A nanobody on the acidic face of a NifU-like protein

The surface covered by this nanobody was built from short helices and their connecting loops, rich in aspartate and glutamate, with a tryptophan and a valine offering nonpolar footholds. It belongs to the NIF system FeS cluster assembly NifU N-terminal domain-containing protein from Candidatus Nanohaloarchaea. Every structure and binding outcome here came from computation, and nothing was measured.

Target sequence: MCLDMYREEILDHSKRPRNEGKLEQEGVESEGKNPSCGDETDIYLKIENGEIKEIKHETDGCAISTASTSILSNRLVGMSTEEVKGLDSDWVQNELEIDLSPMRIKCAMLPVKTIQEALKE

Starting nanobody: QVQLVESGGGLVQAGGSLRLSCAASGFIIENYDNRWYRQAPGKEREWVAAILGRYIFTYYADSVKGRFTISRDNAKNTVYLQMNSLKPEDTAVYYCNVSDHSTSGGRDHYWGQGTQVTVSA

Predicted complex (target, then binder):
């Protein structure tokens, strides 16, 4: 049950990504690329008082990268930017409820790494 | 009725320790993301620590790493913040926050009333 449900959620988010598009207003923009698999994402953040208020993205990547970006964009809203800077692959795999090979972990980390890079500014 | 009650604050000398408690009633705290925030006079509220989801992954702001420890006792439905090596800059009202870890924008948040921590030089 649990494994099947997670595979369905991954497939759904890969085919119908949530929060796809650009922000209506200006925000922080960052581009991420994963050289290992060629995935790319543009991520747009609205940040107020050190907290992420809205996330939009335009992701061109594999099923894992796309699903990760879609799922985690819902999970990251409301977090402090300092909290987000500390998130790691353990958190990502837990939120996606899958164990990934080292290669696929990089795909899954794409949105978090892209956002963390944006927050260095 | 859903409530969060913080306790354990007080006045302490620099270098000392305090343990804050956040007792939850009306819901099962294990099913939620748990965080501590603090707010010093004239400053914005800032995130301090998180224990996320059903797993015990913990995350800390850089200013408190190595000194503070967040933990959860599911049997007592209580979240703790152990604060060691306290500094005057740790002086603030500390707030417990509980949120649905799967929710974004418009999500249910529960806040306590806060407990004052004062660290004297």
């Amino acid at each position: 049950m649990c494994l099947d449900m997670y595979r369905e959620e991954i497939l759904d988010h890969s085919k119908r990504p949530r929060n796809e598009g650009k922000l209506e207003q200006e925000g922080v923009e960052s581009e991420g690329k994963n050289p290992s698999c060629g995935d790319e994402t543009d991520i747009y953040l609205k940040i107020e008082n050190g907290e992420i208020k809205e996330i939009k993205h335009e992701t061109d990547g594999c099923a894992i990268s796309t699903a990760s970006t879609s799922i985690l964009s819902n999970r990251l809203v409301g977090m402090s930017t300092e909290e987000v800077k500390g998130l790691d692959s353990d958190w990502v795999q837990n939120e996606l409820e899958i164990d990934l090979s080292p290669m696929r972990i990089k795909c899954a980390m794409l949105p978090v790494k892209t956002i963390q890079e944006a927050l260095k500014e | 009725q859903v409530q969060l009650v913080e306790s354990g604050g007080g006045l302490v000398q620099a270098g000392g320790s305090l343990r804050l408690s956040c007792a939850a009633s009306g819901f099962i705290i294990e099913n939620y993301d748990n965080r501590w925030y603090r707010q010093a006079p004239g400053k914005e509220r800032e995130w301090v620590a998180a224990i996320l989801g059903r797993y015990i992954f913990t995350y800390y702001a850089d200013s408190v790493k190595g000194r503070f420890t967040i933990s959860r006792d599911n049997a007592k439905n209580t979240v703790y913040l152990q604060m060691n090596s306290l500094k005057p800059e740790d002086t603030a009202v500390y707030y417990c926050n509980v949120s649905d870890h799967s929710t974004s924008g418009g999500r249910d948040h529960y806040w306590g009333q806060g407990t004052q921590v004062t660290v004297s030089a």

Residues are numbered sequentially along each chain, not by an antibody scheme. At the outset, the binder's Arg35 in CDR1 formed a salt bridge with target Glu83, and framework Trp47 lay against target Ser80, Glu82 and Glu83. CDR2 covered the target from Gly86 to Asn94. Each step made two substitutions in the parent sequence, meaning the best design so far, and was judged against it.

The first step put arginine in place of Tyr55 in CDR2 and proline in place of Arg107 in CDR3. The variant's predicted grip was no tighter or looser than before. Arg55 rested on target Asn94 as the tyrosine had, Pro107 firmed up a glancing contact with target Val77, and the binder's His101 reached target Arg75. These additions brought no clear gain, and the parent sequence stayed.

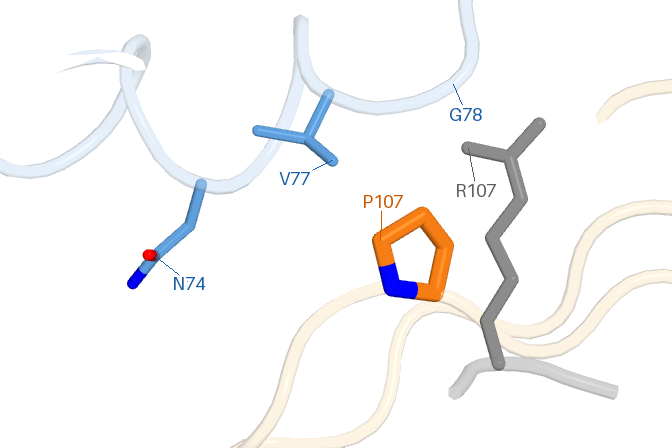
Proline (orange) in place of Arg107 (gray), with target Asn74, Val77 and Gly78 (blue). Dashes in these pictures mark polar contacts in a single prediction; only those that persist from model to model count as bonds in the text.

Next came leucine in place of Phe57 in CDR2, again with proline in place of Arg107. As modeled, the pair appeared to enhance binding. Leu57 kept the phenylalanine's contacts with target Asp90 and Asn94 and added Trp91, suggesting that a branched side chain fitted this helix better than a flat ring. Pro107 only grazed the target, while framework Glu44 gained a contact with target Asn49. Both substitutions entered the parent sequence.

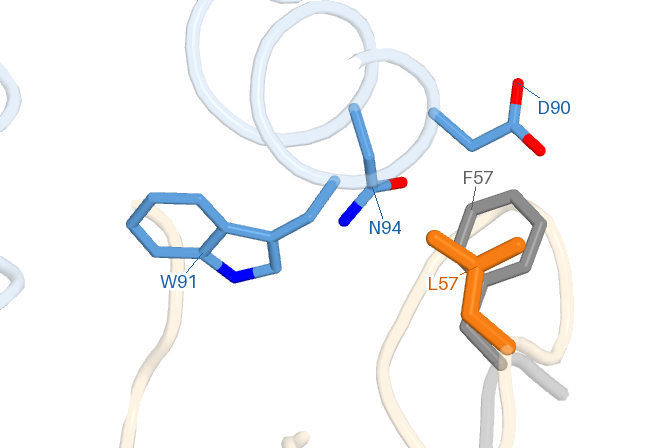
Leucine in place of Phe57, with target Asp90, Trp91 and Asn94.

Serine in place of Asp33 in CDR1, with glutamine in place of Thr103 in CDR3, was predicted to be neutral for binding. Asp33 had sat near the like charge of target Glu95, and Thr103 had brushed target Arg75. Neither replacement made a lasting contact, so removing a possible repulsion bought nothing evident. Neither was kept.

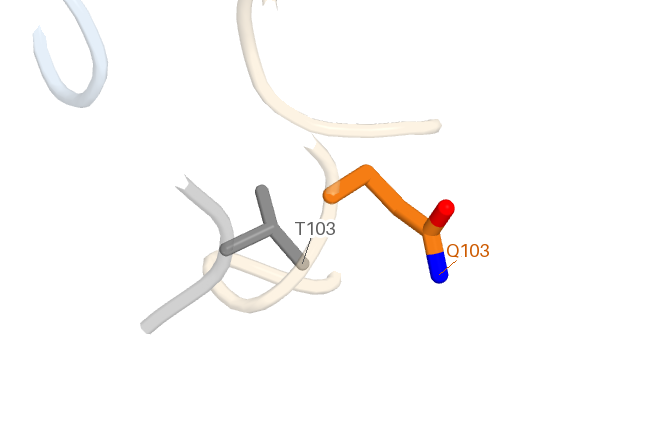
Glutamine in place of Thr103, with the old binder laid onto the new pose and no target residue near enough to draw.

With arginine in place of Tyr55 and proline in place of Gly106 in CDR3, the computed grip was tighter than before. This time Arg55 both lay against target Asn94 and formed a salt bridge with Asp99, a pairing tyrosine cannot make. Gly106 had skimmed target Asn74, whereas Pro106 settled on Val77 and may have stiffened the loop. Either could explain the gain, and both joined the parent sequence.

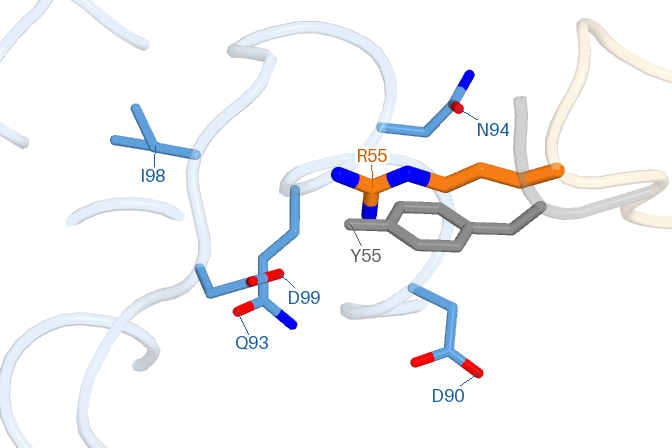
Arginine in place of Tyr55, with target residues including Asn94 and Asp99.

The following model had valine in place of Tyr59 in CDR2 and serine in place of Gly105 in CDR3, which appeared to impair binding. Valine, short and lacking a hydroxyl, lost the tyrosine's hydrogen bond to target Asp88 and lay against Glu83 and Gly86. Ser105 pressed closer to target Asn74, but the whole binder shifted. Its Asp33 gained a salt bridge to target Arg75, while its Arg45 lost one to target Glu51. The variant was dropped.

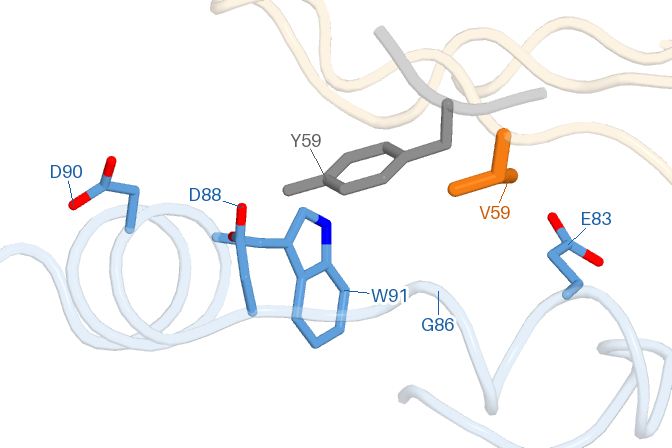
Valine in place of Tyr59, with target residues including Glu83, Gly86 and Asp88.

Asparagine in place of Arg35, with asparagine in place of His109 in CDR3, was strongly unfavorable for predicted binding. The binder could no longer be placed reliably, so no new contacts could be read. His109 had only skirted target Val77 and Gly78, making the loss of Arg35's salt bridge to target Glu83 the likelier cause. The parent sequence stood.

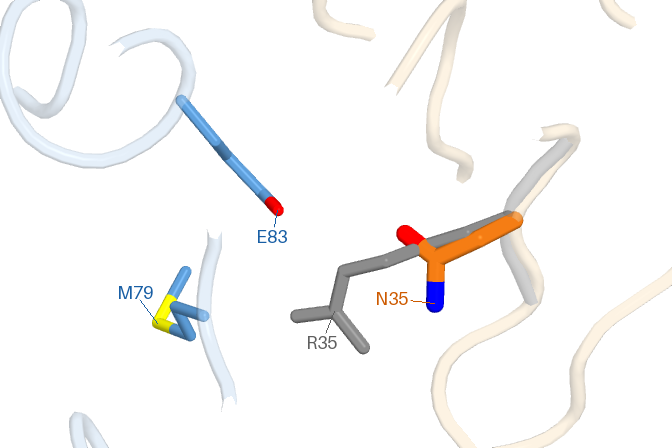
Asparagine in place of Arg35, laid onto the parent's pose, with target Met79 and Glu83.

When asparagine in place of Arg35 was paired with leucine in place of Pro107, the expected grip was far looser. Again no dependable pose emerged, and the variant was discarded. Pro107 had touched the target only lightly, so suspicion fell on the shared substitution: asparagine has neither arginine's reach nor its charge.

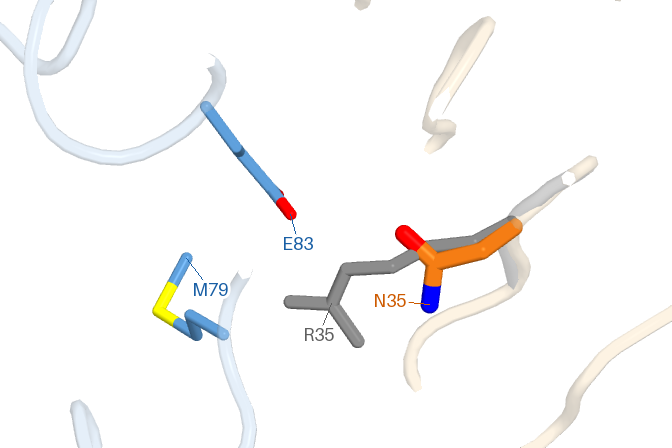
Asparagine in place of Arg35, overlaid on the parent's pose beside target Met79 and Glu83.

Glycine in place of Ala50 and alanine in place of Leu57, both in CDR2, appeared in the model to weaken binding. Gly50 gave up a faint contact with target Glu83, and Ala57 fell short of Asp90, Trp91 and Asn94. New contacts from the binder's Leu52 to target Trp91 and from Thr103 to target Asn74 apparently could not make up for the lost bulk. Neither substitution was retained.

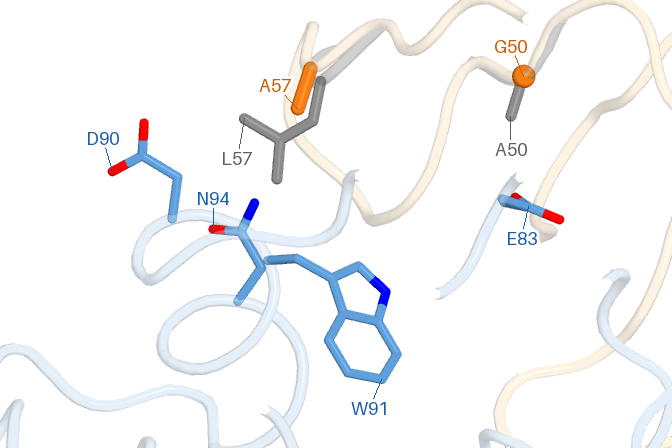
Alanine in place of Leu57 and glycine in place of Ala50, with target Glu83, Asp90, Trp91 and Asn94.

Phenylalanine in place of Leu57, with glutamine in place of Tyr59, was computed to be highly unfavorable. Phe57 touched target Asp90 and Trp91 but missed Asn94. Gln59 left target Asp88 to hydrogen-bond with the backbone of Glu83, and the binder's Pro106 came off target Val77. A polar group at position 59 seemed insufficient by itself, and the parent sequence remained.

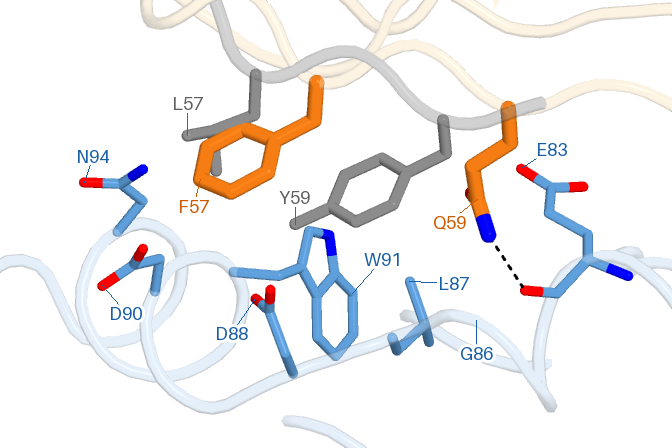
Phenylalanine in place of Leu57 and glutamine in place of Tyr59, with target residues including Glu83, Asp88 and Trp91.

With tyrosine in place of Arg35 and arginine in place of Ala50, the predicted grip was much looser. Both original residues had faced target Glu83, but supplying the positive charge from position 50 yielded no trustworthy pose. Two large side chains may also have crowded the spot. The pair was set aside.

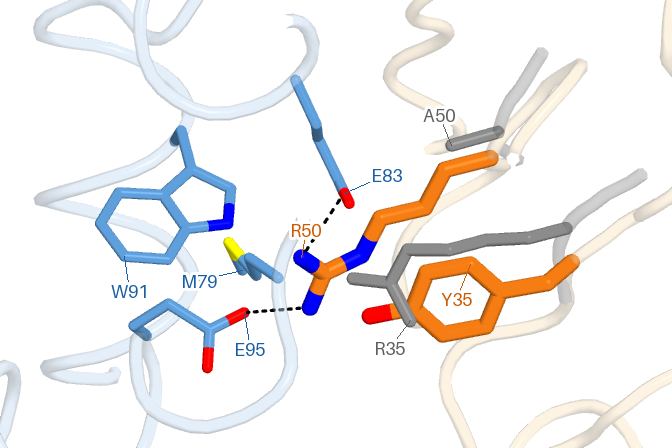
Arginine in place of Ala50 and tyrosine in place of Arg35, with target Met79, Glu83, Trp91 and Glu95.

Modeling asparagine in place of Asp33 and lysine in place of Pro106 appeared to leave binding unaffected. Asn33 removed the like-charge pairing with target Glu95 without making a contact. Lys106 lay on target Val77 as proline had, presumably through its hydrocarbon stem, while the binder's Arg45 lost its salt bridge to target Glu51. Proline thus seemed replaceable here, though the parent sequence was unchanged.

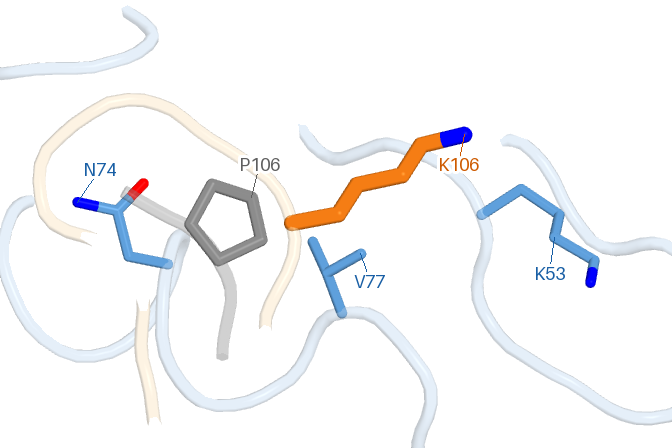
Lysine in place of Pro106, with target Lys53, Asn74 and Val77.

Histidine in place of Leu57, with leucine in place of His109, was unfavorable for modeled binding. His57 kept target Asp90 and Asn94 but lost Trp91, which the binder's Leu52 picked up, and Arg55 lifted off target Asn94. Leu109 merely brushed target Gly78. A polar ring may have suited the helix less well than leucine, and neither substitution was carried forward.

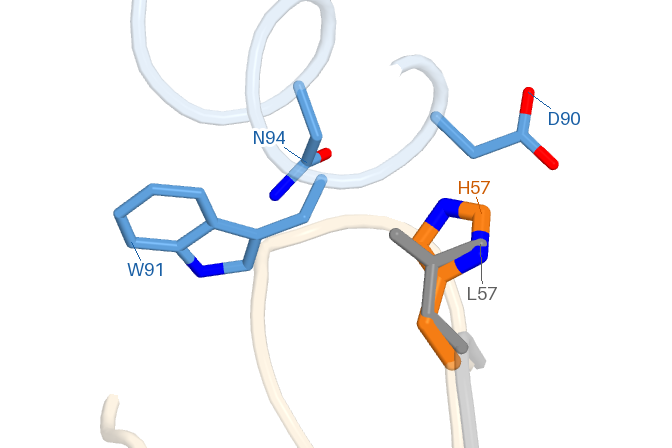
Histidine in place of Leu57, with target Asp90, Trp91 and Asn94.

Glutamine in place of both Arg35 and Arg55 left the computed grip far looser. The arginines had paired with target Glu83 and Asp99 respectively, and neutral glutamine can form neither salt bridge. No reliable pose was found, as with the earlier replacements of Arg35, so the share due to position 55 was unknown. Both arginines stayed.

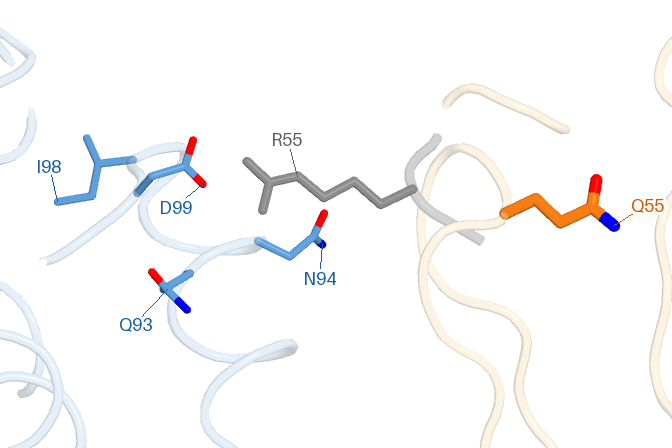
Glutamine in place of Arg55, laid onto the parent's pose, with target Gln93, Asn94, Ile98 and Asp99.

Another model carried tryptophan in place of Tyr59 and glycine in place of Pro106, and binding appeared severely impaired. Trp59 hydrogen-bonded to the backbone of target Gly86 and touched Leu87 and Trp91, but abandoned Asp88. The binder's Leu57 lost target Trp91, and Gly106 left target Val77 to graze Asn74. The larger ring apparently could not offset these losses, and the variant was dropped.

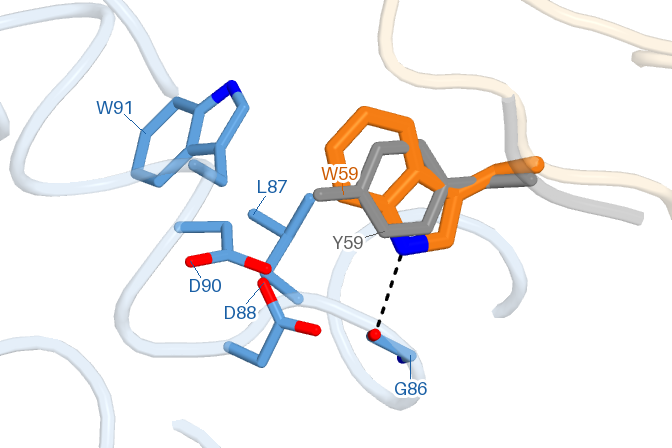
Tryptophan in place of Tyr59, with target Gly86, Leu87, Asp88, Asp90 and Trp91.

Threonine in place of Leu52 and serine in place of Gly53, both in CDR2, were predicted to be favorable. Their own contacts did not explain it: Thr52 was as marginal as leucine had been, and Ser53, like glycine, made no lasting contact. Perhaps the loop was reseated, since the binder's Arg54 reached target Glu97, Trp47 hydrogen-bonded to target Glu83, and Tyr59 took over target Trp91 from Leu57. Both entered the parent sequence.

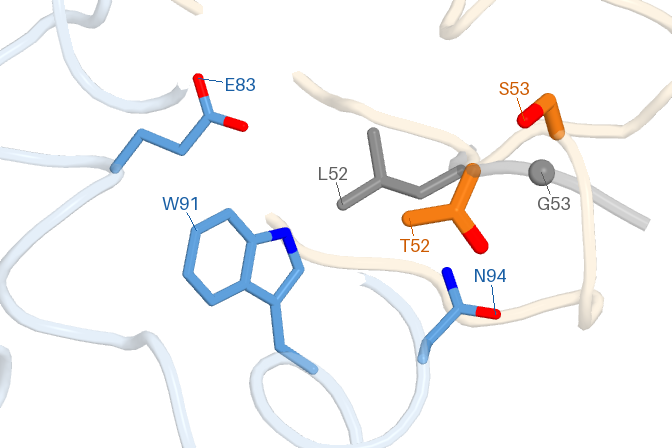
Threonine in place of Leu52 and serine in place of Gly53, with target Glu83, Trp91 and Asn94.

With lysine in place of both Tyr59 and Pro107, the expected grip was much looser. Lys59 formed a salt bridge with target Asp88 but lost the tyrosine's close fit against Asp88 and Trp91. Lys107 rested on target Arg75 as proline had, placing a positive side chain beside another. The new salt bridge was apparently not enough, and the parent sequence stood.

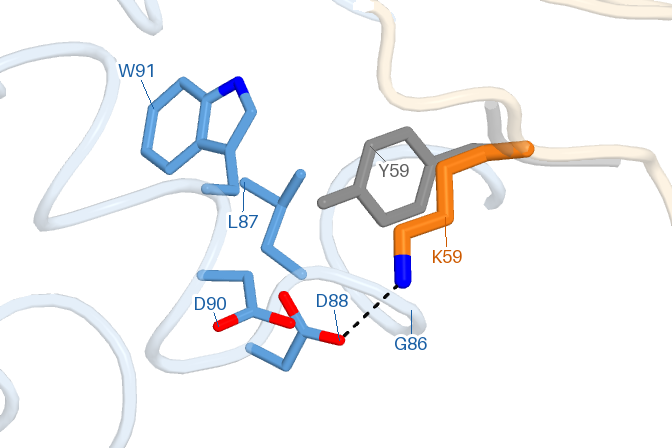
Lysine in place of Tyr59, with target residues including Asp88 and Trp91.

The best design therefore carried Thr52, Ser53, Arg55, Leu57, Pro106 and Pro107. It was predicted to bind far better than the starting nanobody, with a confidently modeled interface.

Final nanobody: QVQLVESGGGLVQAGGSLRLSCAASGFIIENYDNRWYRQAPGKEREWVAAITSRRILTYYADSVKGRFTISRDNAKNTVYLQMNSLKPEDTAVYYCNVSDHSTSGPPDHYWGQGTQVTVSA

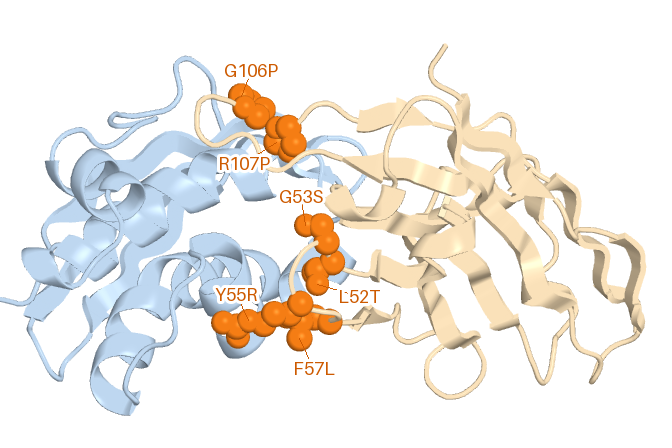
The final complex, with the target pale blue, the binder pale orange and side chains differing from the start as orange spheres.

For this target, the predictions favor long, positive side chains aimed at particular carboxylates: binder Arg35 at target Glu83 above all, supported by Arg55 at Asp99 and Arg54 at Glu97. They favor tyrosine at position 59, which combines a hydrogen bond to target Asp88 with a ring against Trp91, and medium-sized, nonpolar leucine at 57 beside target Asp90 and Asn94. Binder Trp47 covers target Ser80, Glu82 and Glu83, small polar residues suit positions 52 and 53, and position 106 appears to need some hydrocarbon against target Val77.

The predictions discourage replacing Arg35 or Tyr59, or putting alanine or a ring at 57, and they show no evident reward for neutralizing Asp33. Because substitutions always came in pairs, these preferences are inferences, firmest where several variants agreed.